The target is mitochondrial ATP synthase subunit s from Chironomini.

Target sequence: MFSQLKISSSLFKPVHSGRQFFWWVNMMFNRVDGERIKALGHDRCTAEWLLRNGSCVKFTSAPNPLCDYNLLPPENSKFFVQEIIAEDAGISHIGFSHIKGCTKLEKIVLKNCGYIEDEALEYLKYRKDSLKHLELIDCKNLTDSGLRCLKDLNLKTLVITNVPYVKDFEGIKAELKAALKDCDVKMEQ

Starting minibinder: MREEFLFNKRTFFRRFRKNRRWRLRFFKRNLDEFEEIIEELEEESEDNEDELEFPKDLLKFVLRN

All structures and binding effects described here were computed, not measured.

## Step 1: positions 44 and 52

Changing the binder's glutamate 44 to leucine and leucine 52 to glycine gave a predicted loss. Glu44 had only grazed target Gln20, while Leu52 had rested against target Ser17. The variant could not be placed reliably. Glycine may have loosened the third helix, but neither edit was tested alone.

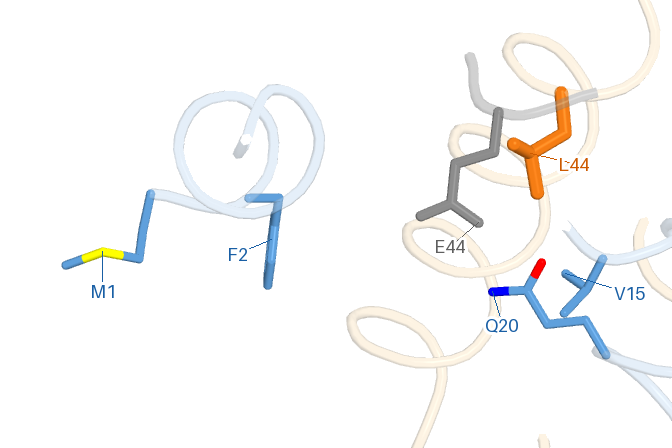
Glutamate 44 to leucine, with the old side chain gray, the new one orange, and target residues, including Val15 and Gln20, blue. Here and below, any dashes link polar atoms that lie close in one sampled model; the discussion ignores those that don't recur across predictions.

## Step 2: position 22

Tryptophan 22 to leucine, in the binder's second helix, produced a large predicted gain and became the best design so far. The tryptophan had lain against target Phe29, Arg52 and Tyr69, and leucine kept the latter two. As the binder shifted, its Phe26 reached target Arg52, and its Phe27 and Asn30 reached target Met28. The smaller hydrophobic side chain probably let this helix seat better.

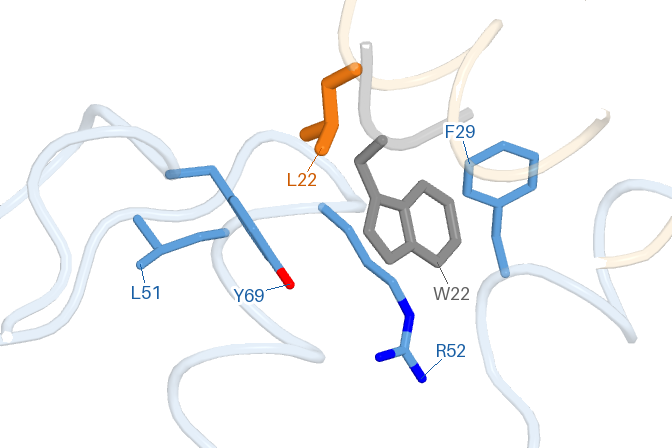
Tryptophan 22 to leucine, beside target Phe29, Arg52 and Tyr69.

## Step 3: positions 34 and 46

Binder edits phenylalanine 34 to histidine and glutamate 46 to alanine brought a large predicted loss. Phe34 had nestled against target Phe21 and Trp24, whereas Glu46, in a loop, had no lasting partner. No dependable binding arrangement emerged. A polar histidine on that aromatic patch was the likelier cause, though this was not isolated.

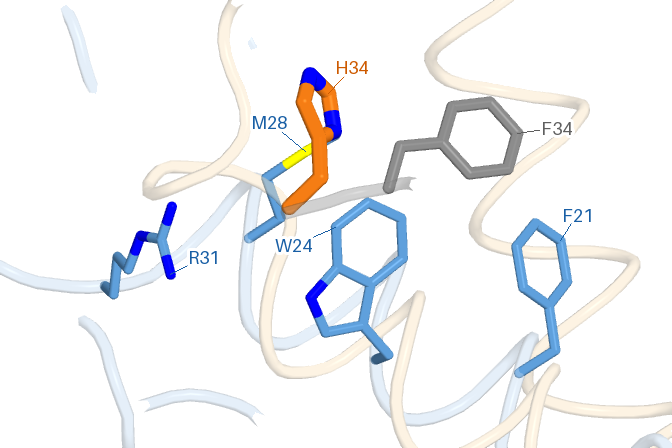
Phenylalanine 34 to histidine, overlaid on the earlier pose near target Phe21 and Trp24.

## Step 4: positions 37 and 55

With isoleucine 37 to valine and proline 55 to alanine, the binder made a predicted gain, and both edits were carried forward. Val37 still touched target Phe21 and Trp24, and Ala55 still touched Phe21. The binder moved, bringing its Glu51 against target Phe21 and Phe22. Valine trims bulk and alanine suits a helix better than proline, so either could have helped.

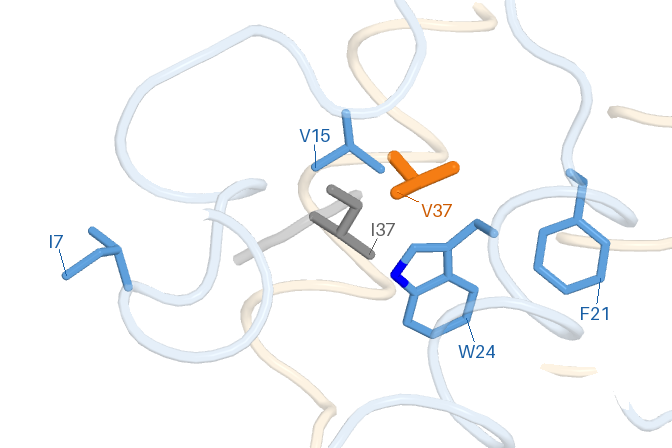
Isoleucine 37 to valine, near target Phe21 and Trp24.

## Step 5: positions 33 and 54

A large predicted loss followed the binder edits glutamate 33 to lysine and phenylalanine 54 to glutamine. Glu33 had hydrogen-bonded to target Trp24 and formed a salt bridge with target Arg31, while Phe54 had leaned on target Phe21 and Phe22. The variant's placement was uncertain. Both the positive charge near Arg31 and the missing aromatic ring were plausible causes.

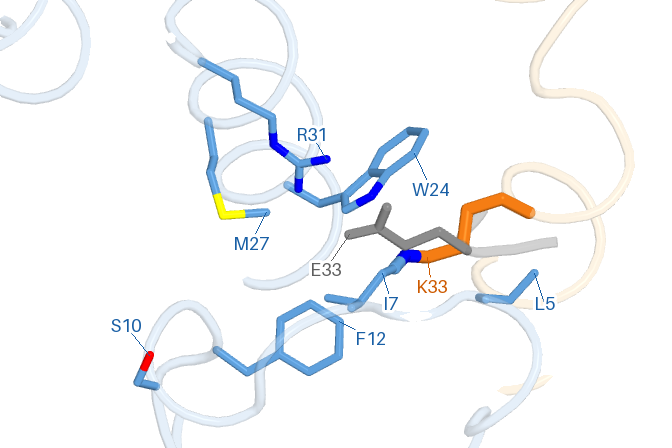
Glutamate 33 to lysine, near target Trp24 and Arg31.

## Step 6: position 23

Arginine 23 to alanine came out as a predicted loss. The binder's arginine had lain along target Phe29 and hydrogen-bonded to the backbone of target Arg52. Alanine hardly reached Phe29 and lost the bond, and binder Arg14 and Arg15 also let go of the target loop around Asp88. A lone methyl group may have offered too little here.

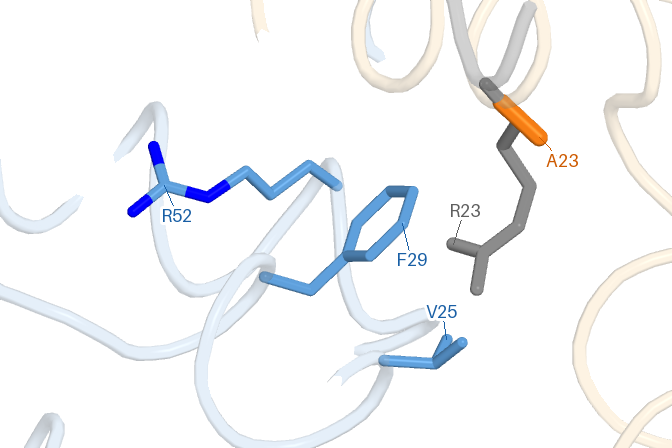
Arginine 23 to alanine, with target Val25, Phe29 and Arg52.

## Step 7: position 51

Glutamate 51 to tryptophan, in the binder's third helix, led to a predicted loss. Glutamate had sat against target Gln20, Phe21 and Phe22, hydrogen-bonding to the backbone of both phenylalanines. Tryptophan touched only target Gly18, suggesting that its double ring fitted this site poorly.

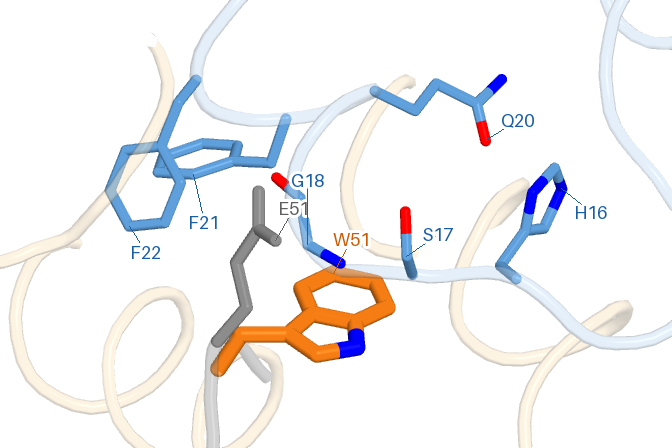
Glutamate 51 to tryptophan, beside target Gly18, Gln20, Phe21 and Phe22.

## Step 8: positions 14 and 30

Together, the binder edits arginine 14 to glutamate and asparagine 30 to glutamine caused a large predicted loss. Arg14 had formed a salt bridge with target Asp88, but glutamate found no stable partner and may have been repelled. Gln30 stayed against target Met28 without the asparagine's hydrogen bond to target Arg31. The binder also shifted, and the two effects could not be separated.

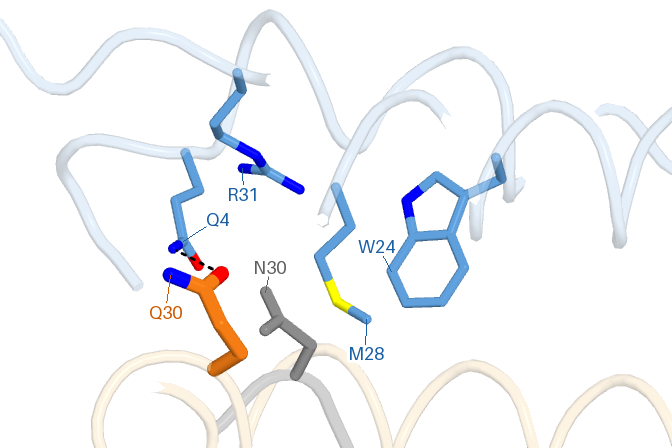
Asparagine 30 to glutamine, near target Trp24, Met28 and Arg31.

## Step 9: positions 41 and 51

Pairing leucine 41 to methionine with glutamate 51 to lysine gave the binder a large predicted loss. Leu41 had only brushed target Phe21, while Glu51 had bonded to the target backbone there. The variant had no trustworthy placement. Lysine cannot accept hydrogen bonds and would have added positive charge near target Arg19, making it the more likely cause.

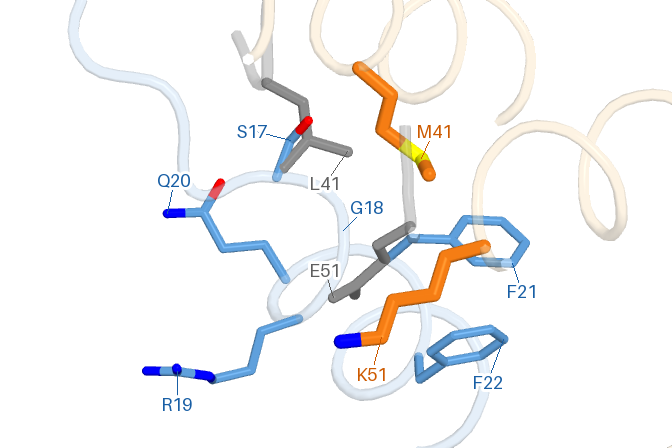
Glutamate 51 to lysine and leucine 41 to methionine, along target Ser17 to Phe22.

## Step 10: positions 14 and 34

The binder edits arginine 14 to asparagine and phenylalanine 34 to proline resulted in a large predicted loss. They removed the charge that paired with target Asp88 and the ring that met target Phe21 and Trp24. Where the variant would sit was unclear. Proline may also have bent the second helix.

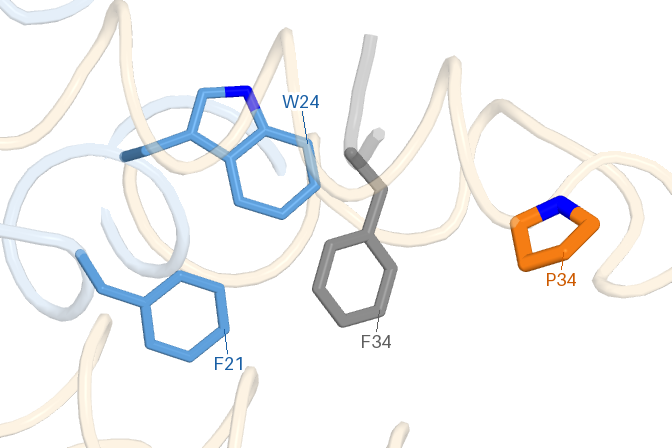
Phenylalanine 34 to proline, overlaid on the earlier pose beside target Phe21 and Trp24.

## Step 11: positions 1 and 26

Changing the binder's methionine 1 to leucine and phenylalanine 26 to proline meant a large predicted loss. Met1 had no regular contact, but Phe26 had pressed against target Phe29 and Arg52. No convincing complex was modelled. Proline lacks the amide hydrogen a helix needs, so it probably disturbed the fold as well as the packing.

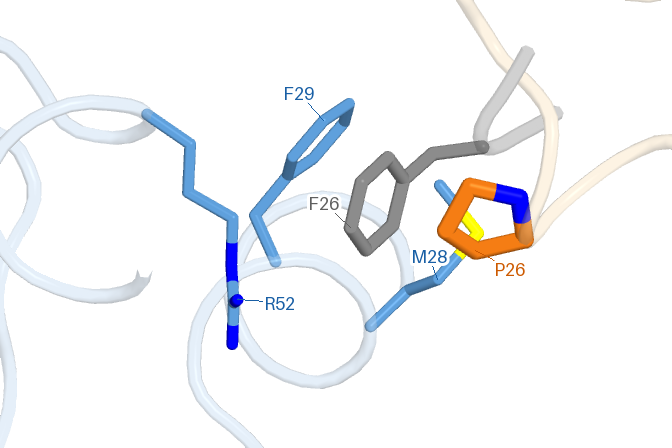
Phenylalanine 26 to proline, overlaid on the earlier pose near target Met28, Phe29 and Arg52.

## Step 12: positions 23 and 26

Arginine 23 to threonine with phenylalanine 26 to methionine left predicted binding about level with the best design so far, and neither was kept. Binder Thr23 scarcely met target Phe29 and lacked the bond to target Arg52. Binder Met26 kept the ring's partners, Phe29 and Arg52, and added target Met28. The binder shifted, and new contacts between its first helix and target Tyr115 may have offset those lost.

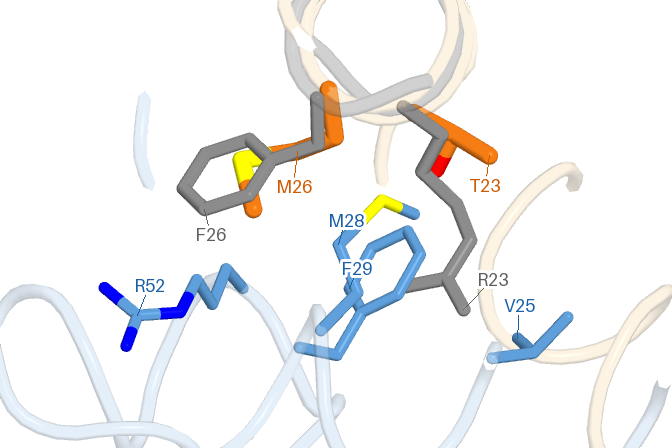
Phenylalanine 26 to methionine and arginine 23 to threonine, with target Met28, Phe29 and Arg52.

## Step 13: positions 23 and 44

There was essentially no predicted change from arginine 23 to threonine plus glutamate 44 to serine, and these edits were not kept. Binder Thr23 touched target Phe29 without bonding to target Arg52, and position 44 had no consistent contact either way. The binder again shifted and engaged target Tyr115. Arginine's hydrogen bond thus seemed dispensable with threonine in its place.

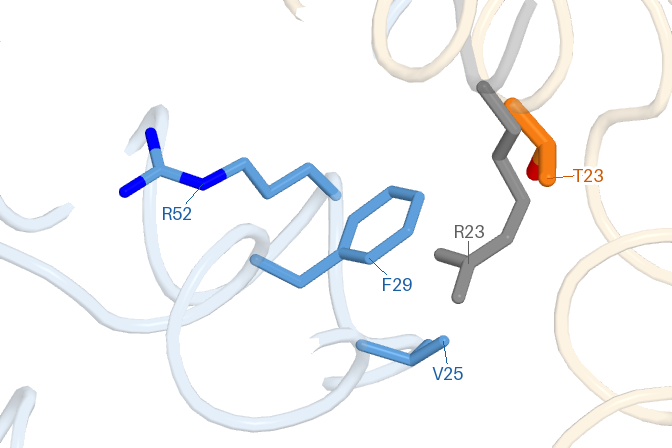
Arginine 23 to threonine, near target Val25, Phe29 and Arg52.

## Step 14: position 51

Glutamate 51 to tyrosine made little predicted difference, so the binder retained glutamate. In a shifted arrangement, tyrosine lay against target Gly18 and Phe22 without the earlier backbone hydrogen bonds. Keeping contact with Phe22, which tryptophan had not done, may have compensated.

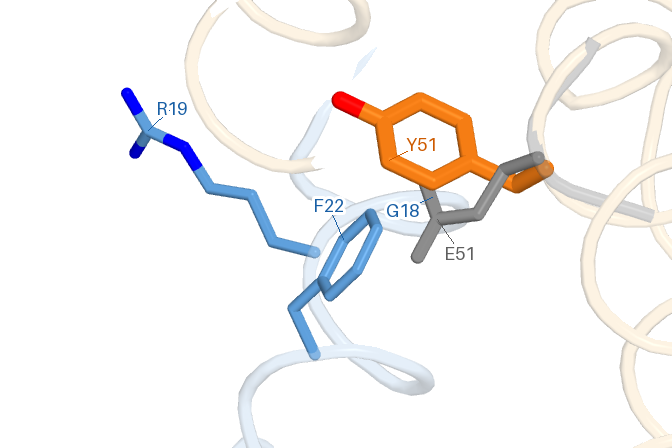
Glutamate 51 to tyrosine, with the old binder overlaid on the new pose near target Gly18, Arg19 and Phe22.

## Step 15: positions 15 and 41

Arginine 15 to methionine and leucine 41 to methionine delivered a predicted gain, and both were kept. Binder Arg15 had hydrogen-bonded to the backbone of target Asp88 and Ala89, whereas methionine settled against target Asn53 and Gly54. Binder Met41 reached target Gln20 and Phe21, where leucine had only skimmed Phe21. Binder Asn8 and Thr11 engaged target Tyr115, while Arg14 lost its salt bridge.

Flexible hydrophobic side chains may have fitted both sites better, though neither edit could be credited alone. Met41 was evidently tolerated here, pointing further toward Lys51 in step 9.

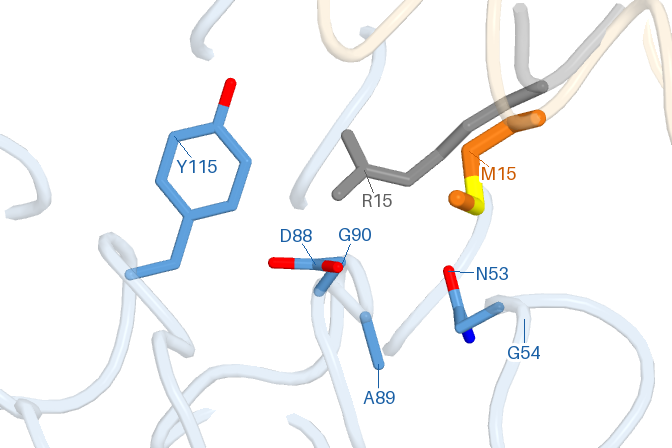
Arginine 15 to methionine, among target Asn53, Gly54, Asp88, Ala89 and Tyr115.

## The final design

The design from step 15 was the best overall, with a confidently modelled interface and a large predicted gain over the start. It carried Met15, Leu22, Val37, Met41 and Ala55.

Final sequence: MREEFLFNKRTFFRMFRKNRRLRLRFFKRNLDEFEEVIEEMEEESEDNEDELEFAKDLLKFVLRN

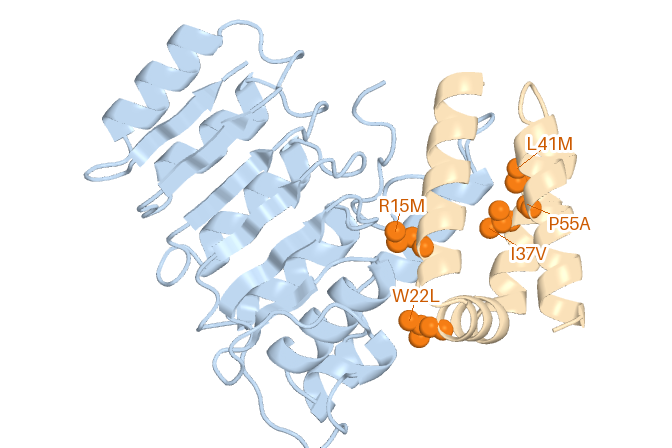
The final complex, with the target pale blue, the binder pale orange, and side chains that differ from the start as orange spheres.

## What the predictions favored

The predictions favored hydrophobic cover over the target's Phe21, Phe22, Trp24, Met28 and Phe29. Binder Phe27, Phe34 and Phe54 supplied rings, with Val37, Met41 and Ala55 around target Phe21. Phenylalanine or methionine served at binder position 26. The clearest single lesson was leucine rather than tryptophan at binder position 22, facing target Arg52 and Tyr69. On the first helix, Met15 lay against target Asn53 and Gly54, while Phe7, Asn8 and Thr11 met target Tyr115.

Among the binder's polar positions, the favored design kept Glu33 and Asn30 by target Trp24 and Arg31, and Arg14 by target Asp88. Position 23 accepted arginine or threonine, and position 51 glutamate or tyrosine.

Alanine at 23 and tryptophan at 51 were each disfavored on their own. On the weaker evidence of paired edits, the predictions also argued against proline or glycine within the binder's helices, polar replacements for Phe34 or Phe54, and charge reversals at 14, 33 or 51.